The binder covers a patch of acylphosphatase where a helix lies beside the edge of a beta sheet, with valines between them and charged residues along the rim.

Target sequence: MARTVRVHLIIHGLVQGVWYRKHAAEEARRSGLAGYVRNLPDGSVEAEAEGEPDAVDRFVQWCGKGPPLARVQQVQVSPRPVIGQAGFAVVR

Starting minibinder, 85 residues: EEEEEDEEDEAEAIERLKKMTITSDGDLSIGNLNLGAASRRSSRRNIRRAKRLIRAAAKMEDPAMAEFFIKLLERALRKNEAVLQ

Folding the sequences together gives this model.
Amino acid sequence: MARTVRVHLIIHGLVQGVWYRKHAAEEARRSGLAGYVRNLPDGSVEAEAEGEPDAVDRFVQWCGKGPPLARVQQVQVSPRPVIGQAGFAVVR
Amino acid sequence: EEEEEDEEDEAEAIERLKKMTITSDGDLSIGNLNLGAASRRSSRRNIRRAKRLIRAAAKMEDPAMAEFFIKLLERALRKNEAVLQ
Repeated sequence: MARTVRVHLIIHGLVQGVWYRKHAAEEARRSGLAGYVRNLPDGSVEAEAEGEPDAVDRFVQWCGKGPPLARVQQVQVSPRPVIGQAGFAVVR
Repeated sequence: EEEEEDEEDEAEAIERLKKMTITSDGDLSIGNLNLGAASRRSSRRNIRRAKRLIRAAAKMEDPAMAEFFIKLLERALRKNEAVLQ
């Protein structure tokens, strides 16, 4: 059986209005991850990613860089229980 | 004999793993502990800290999550070791 983890991410910086969510969803789907990404009212981006530990690690490292127009200052990472989500969604 | 310090350090280490931050330079922080490879002095300290955190992560109940944390911590460890080469 595949080993699965889920993490919660809060991404701080200049991360809204730079196509962050679109690029994050592309990265997550490329890595076979489930979860979501959305903008928060305080200007940060929230995401959860669920999948194999190596794939989640790659996604978290990507989140620290972001798309070209983003200026990521920090990414907070916290564990979450696996929920068996299918697919990766951009949430408004 | 520092009997209780090791147990509290381990428990605090496990709790710190739940508050992980990656900064703009790609440096890892666990709680308030910045493991960034900024200087030789800080790198020696960070190597000790990373090794302690890796031991704590290995004792987590969820082996997949332990694997995830250990990979991140080993990356930070290797970056600090490179500073000392």

The binder's first strand pairs with target residues Q73 to V77, while its third helix lies across the target's helix and sheet. All structures and outcomes here are computed predictions, and experiments might show something different.

## Trial 1: A64G

Is it true that the A64G variant binds more poorly than the starting design, our running best?

Result: No, predicted binding is comparable. In the binder's third helix, A64 rests against target R3. Glycine only grazes target R3, V5 and P53, so the methyl group seems dispensable. We keep the starting design.

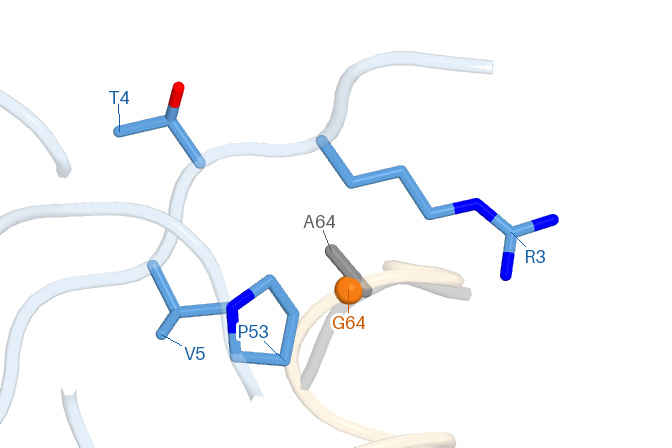
A64G near target R3, T4, V5 and P53, with the old side chain gray, the new one orange and target residues blue. Throughout, dashed lines are the polar contacts of just the one model drawn; the text counts only contacts that most of the models share.

## Trial 2: E67R and K71Y

Does the variant with E67R and K71Y bind less or more avidly than the running best?

Result: Far less avidly, in the prediction. These third-helix residues form salt bridges, E67 with target R3 and K71 with target D54. Arginine finds no steady partner and tyrosine merely brushes D54. Losing both bridges probably hurts, though we cannot divide the blame.

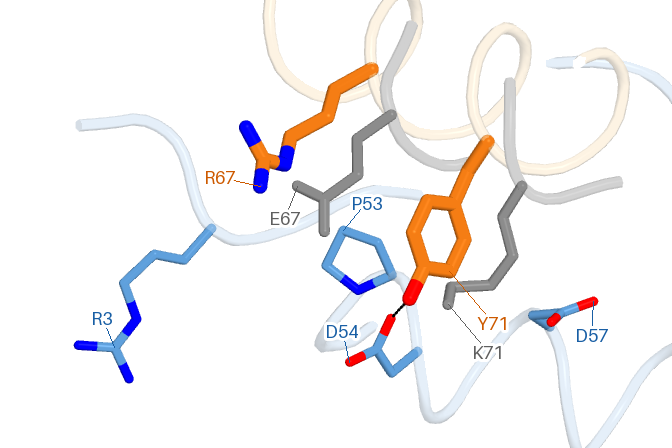
E67R and K71Y near target R3, P53, D54 and D57.

## Trial 3: E67W

Judge the E67W variant: does binding drop?

Result: Yes, predicted binding drops. Tryptophan lies against target P53 and D54 and removes a like charge near D54, but it gives up the salt bridge to target R3. Extra surface apparently cannot replace that pairing.

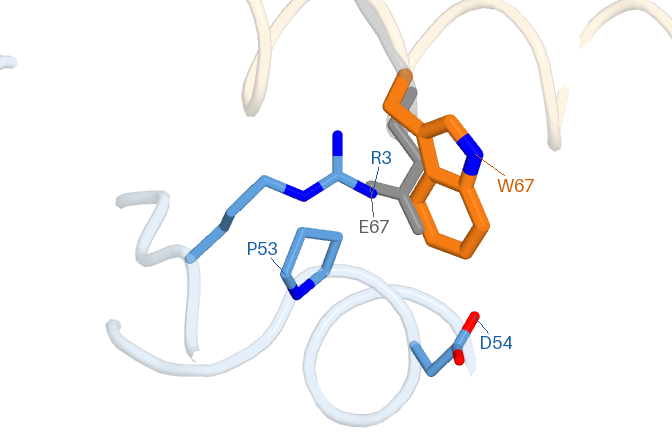
E67W beside target R3, P53 and D54.

## Trial 4: E67L

Is binding preserved in the E67L variant?

Result: No, it is predicted to fall. Leucine keeps only the contact with target P53. Two quite different nonpolar side chains now fare worse, suggesting that the negative charge facing target R3 is what counts. E67 stays.

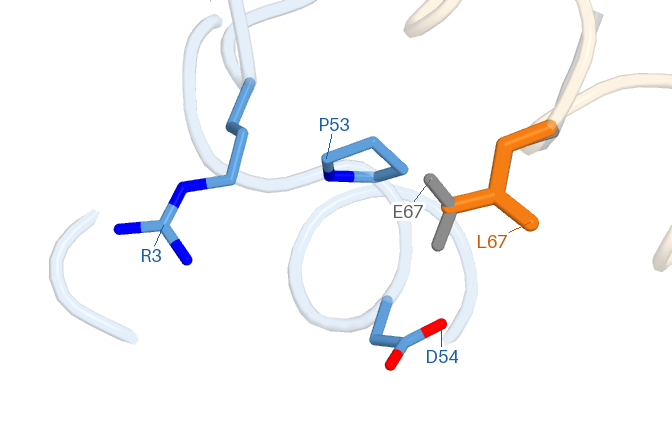
E67L beside target R3, P53 and D54.

## Trial 5: I22V and L33M

Do I22V and L33M together reduce binding?

Result: No, modelled binding holds. Binder strand residue 22 hydrogen-bonds to target V75 through its backbone, which valine also does. Loop residue 33 has no lasting target contact in either form. Neither mutation is kept.

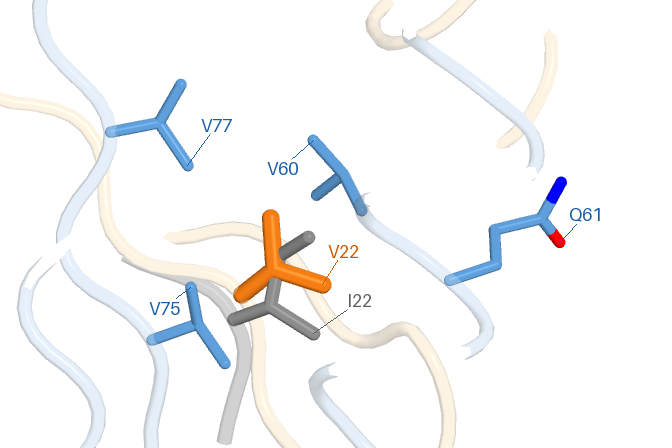
I22V near target V60, Q61, V75 and V77.

## Trial 6: K19W and I22W

How should the variant with K19W and I22W rank against the running best?

Result: Far below it in predicted binding. Binder loop residue 19 loses its faint touch on target V77, while W22 keeps the backbone bond to target V75. These contacts do not explain so large a loss; the bulky rings may be hard to accommodate.

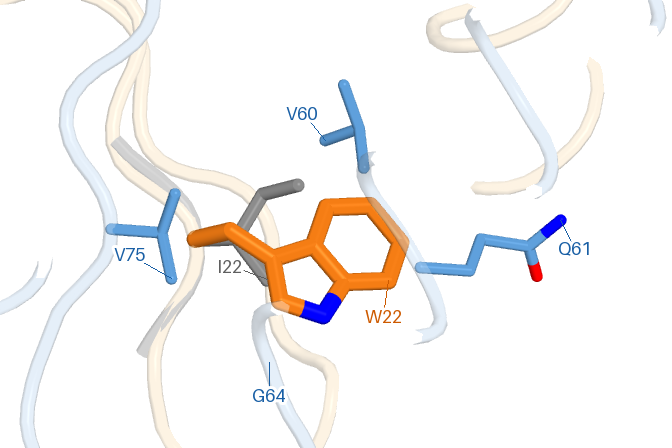
I22W near target V60, Q61, G64 and V75.

## Trial 7: F68N and R75M

A colleague thinks F68N with R75M binds more poorly than the running best. Do you agree?

Result: Yes, predicted binding is far poorer. In the third helix, F68 nestles among target V7, V56, D57, V60 and V77, while R75 forms a salt bridge with D57 and leans on target Q61. The mutations remove both a hydrophobic ring and a charge, and either could matter. The variant cannot be placed reliably, so its contacts are unknown.

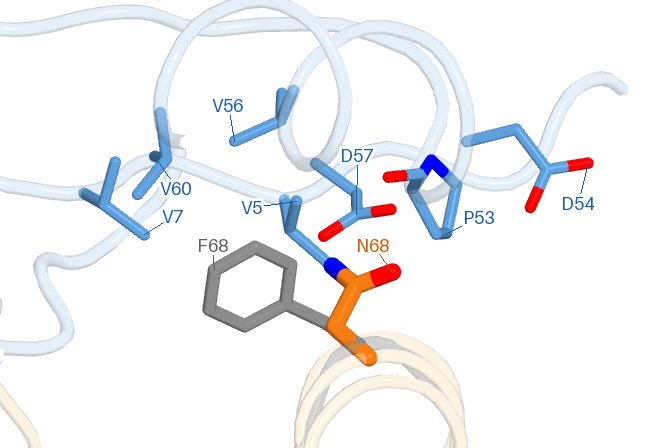
F68N, laid onto the earlier design's pose, among target V7, V56, D57 and V60.

## Trial 8: L72I

Would you expect the L72I variant to bind less or more avidly?

Result: More avidly, by prediction. In the third helix, L72 only skims target D57 and Q61, whereas isoleucine settles against D57. Branching closer to the backbone may suit this spot. That is a partial explanation, since binder F68 loses contact with target V60 and V77, and binder K71 with D57. The L72I variant becomes the running best.

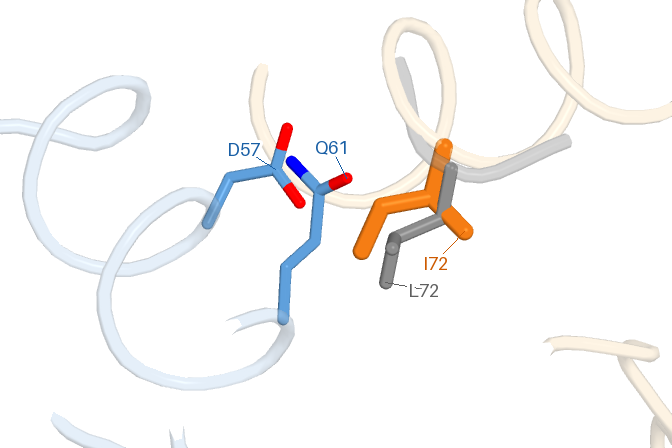
L72I beside target D57 and Q61.

## Trial 9: I22V

Consider I22V alone on this new running best: does binding drop?

Result: Yes, computed binding drops. The strand's backbone bond to target V75 survives, so the contacts offer no clear cause. Valine is one carbon smaller, a change that cost nothing evident alongside L33M in the starting design.

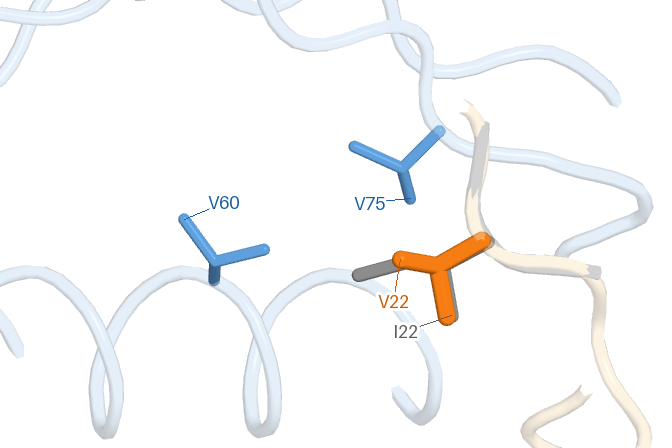
I22V near target V60 and V75.

## Trial 10: M20L and T23N

Is binding preserved with M20L and T23N?

Result: Yes, it is essentially preserved in the prediction. On the binder's strand, leucine reproduces methionine's backbone bond and packing with target V77. Residue 23 remains at the fringe of target Q73 and Q74. We carry neither mutation forward.

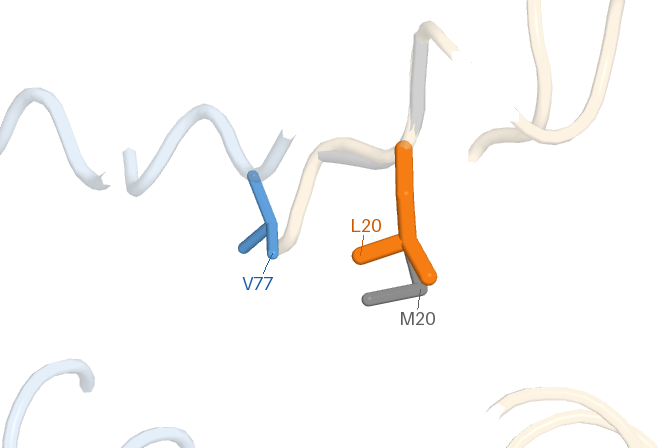
M20L against target V77.

## Trial 11: P63K

Does P63K reduce binding?

Result: No, predicted binding holds. Neither proline nor lysine at this third-helix position makes steady contact with the target, which may be why so different a side chain is tolerated. The running best is unchanged.

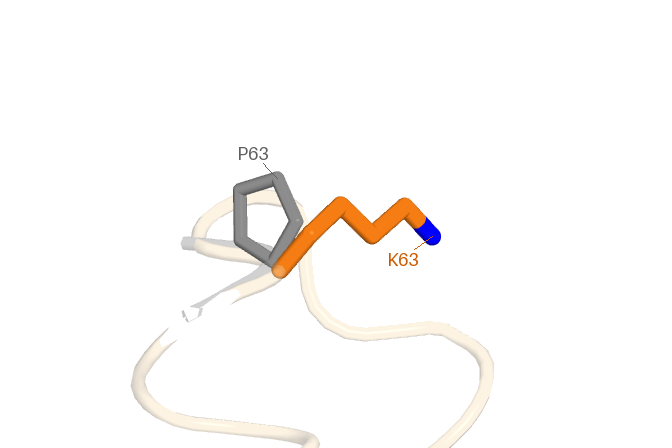
P63K, with no target residue close enough to draw.

## Trial 12: E12Q

Where should the E12Q variant stand against the running best?

Result: Level with it in modelled binding. Residue 12, in the binder's first helix, does not engage the target before or after, so its charge appears unimportant here. E12 stays.

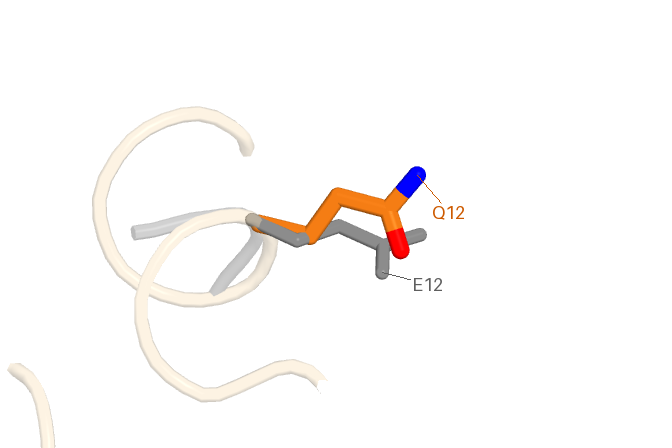
E12Q, with no target residue near enough to show.

## Trial 13: K19M and M65R

Is it true that K19M with M65R binds more poorly?

Result: Yes, the prediction is weaker binding. In the third helix, arginine keeps methionine's contacts with target V5 and P79 and adds a hydrogen bond to the backbone of target R80. Loop residue M19 grazes target Q76 to S78, while binder K18 loses its packing against P79. A charge on this nonpolar patch may cost more than the new bond returns, but neither mutation is tested alone.

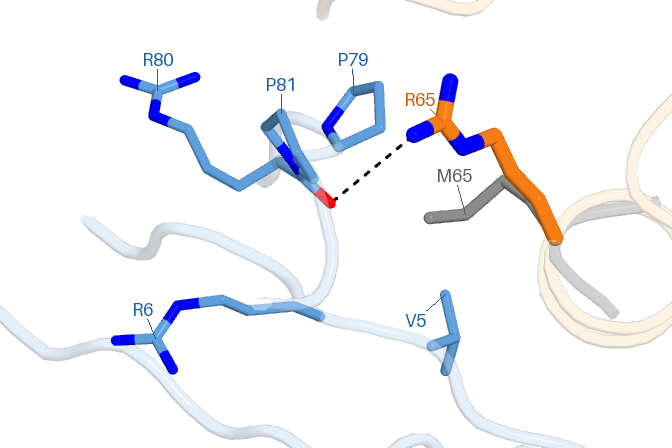
M65R near target V5, P79 and R80.

## Trial 14: I72K

Does the I72K variant bind less or more avidly than the running best?

Result: Less avidly, as computed. Lysine gains a salt bridge with target D57, while binder K18 loses its hydrogen bond to target S78. Binder R75 already pairs with D57, so a second positive charge may add too little to replace isoleucine's fit. I72 stays.

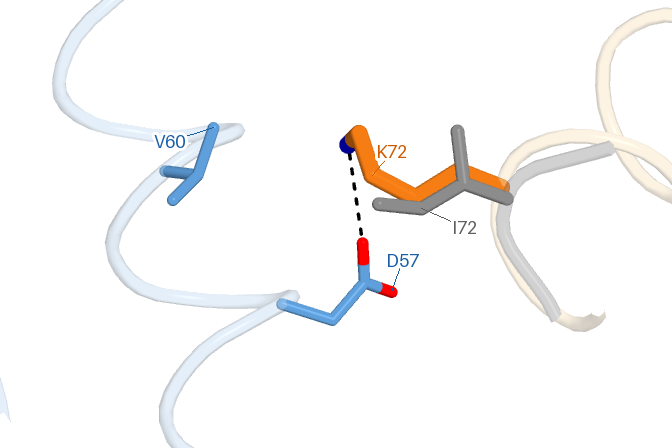
I72K beside target D57 and V60.

## Trial 15: F68M and R75S

Judge F68M together with R75S: does binding drop?

Result: Yes, predicted binding drops steeply. Flexible methionine replaces the ring that meets target V7, V56 and D57, and serine cannot supply arginine's salt bridge to D57. No trustworthy arrangement of the complex emerges, so we cannot read new contacts or separate the two effects.

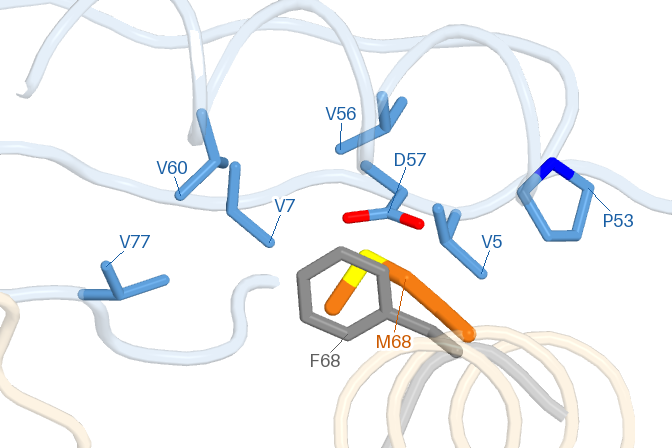
F68M, superimposed on the earlier design's pose, among target V7, V56, D57, V60 and V77.

## Trial 16: P63K and F69Y

Is binding preserved with P63K and F69Y?

Result: Preserved and improved, the prediction says. In the third helix, K63 still has no steady partner, and Y69 touches target P79 more lightly than phenylalanine does. Binder F68 regains target V77, while binder K18 loses its bond to target S78. Since P63K alone is neutral, F69Y seems responsible, by itself or in concert with K63, though the contacts do not show clearly why. Both mutations join the running best.

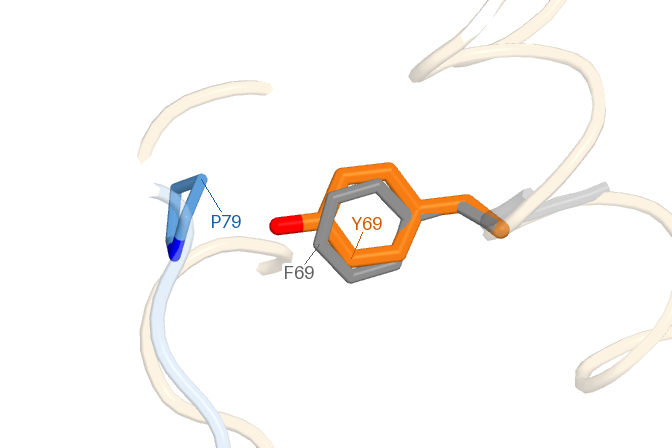
F69Y beside target P79.

## Trial 17: I22V

With K63 and Y69 in place, does I22V reduce binding?

Result: No, computed binding holds. The strand's backbone bond to target V75 again persists. The contrast with trial 9 suggests that valine's effect depends on the surrounding design. We keep I22.

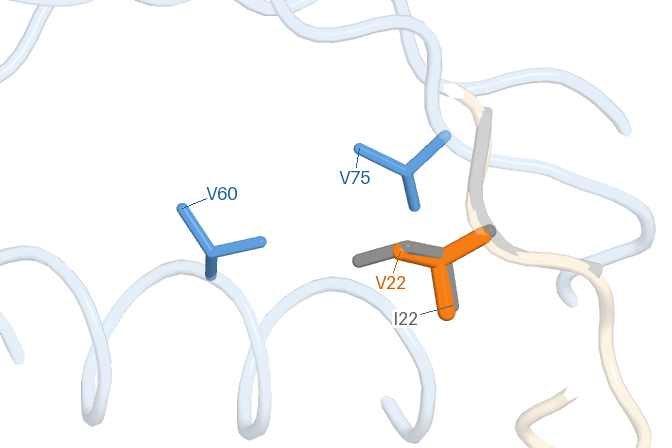
I22V alongside target V60 and V75.

## Trial 18: M20L and I22V

How should the variant with M20L and I22V rank against the running best?

Result: Below it in predicted binding. The strand keeps its backbone bonds to target V77 and V75, and L20 still rests against V77, so the contacts leave the loss unexplained. Perhaps two small changes in shape add up. Neither is kept.

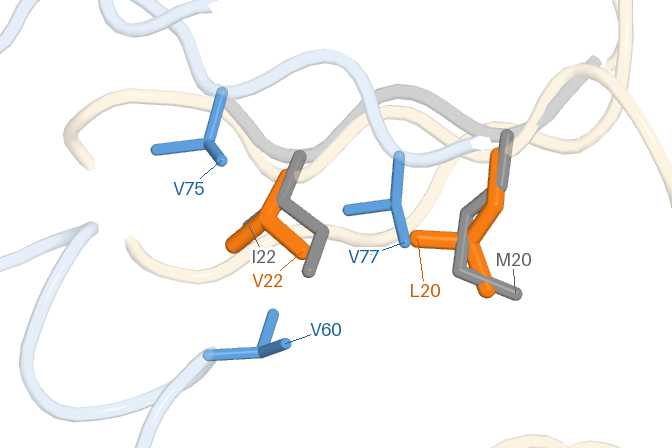
M20L and I22V near target V60, V75 and V77.

## What this target wants

The best design carries P63K, F69Y and L72I. It is predicted to bind far better than the start, with a confidently modelled interface.

Final sequence: EEEEEDEEDEAEAIERLKKMTITSDGDLSIGNLNLGAASRRSSRRNIRRAKRLIRAAAKMEDKAMAEFYIKILERALRKNEAVLQ

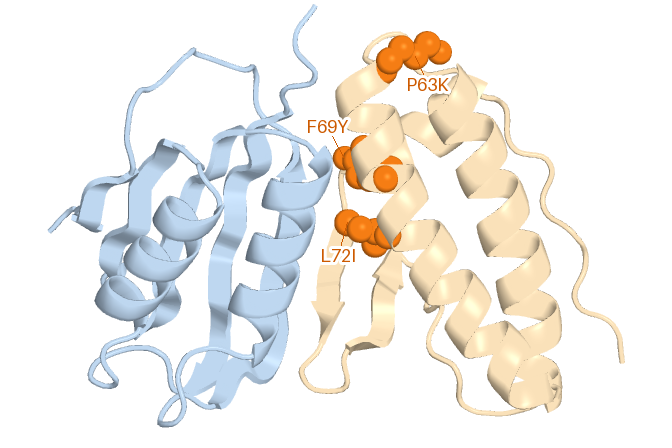
The final complex, with the target pale blue, the binder pale orange and the side chains changed by P63K, F69Y and L72I as orange spheres.

The predictions favor a binder that extends the target's sheet, with the backbones of M20, I22 and S24 bonded to target V77, V75 and Q73. Methionine at 20 and isoleucine at 22 are the safest side chains tried. On the binder's third helix, the favored pattern is a nonpolar center with complementary charges around it: F68 among the target's valines, M65 against target V5 and P79, and E67, K71 and R75 paired with target R3, D54 and D57. Isoleucine is preferred at binder position 72, and tyrosine at 69 in the company of K63.

The predictions argue against trading the acid at 67 for a nonpolar residue or putting lysine at 72. They also disfavor replacing F68 and R75 together, tryptophans at 19 and 22, and M65R with K19M, although that evidence comes only from pairs. An added salt bridge or hydrogen bond does not by itself ensure better predicted binding on this surface.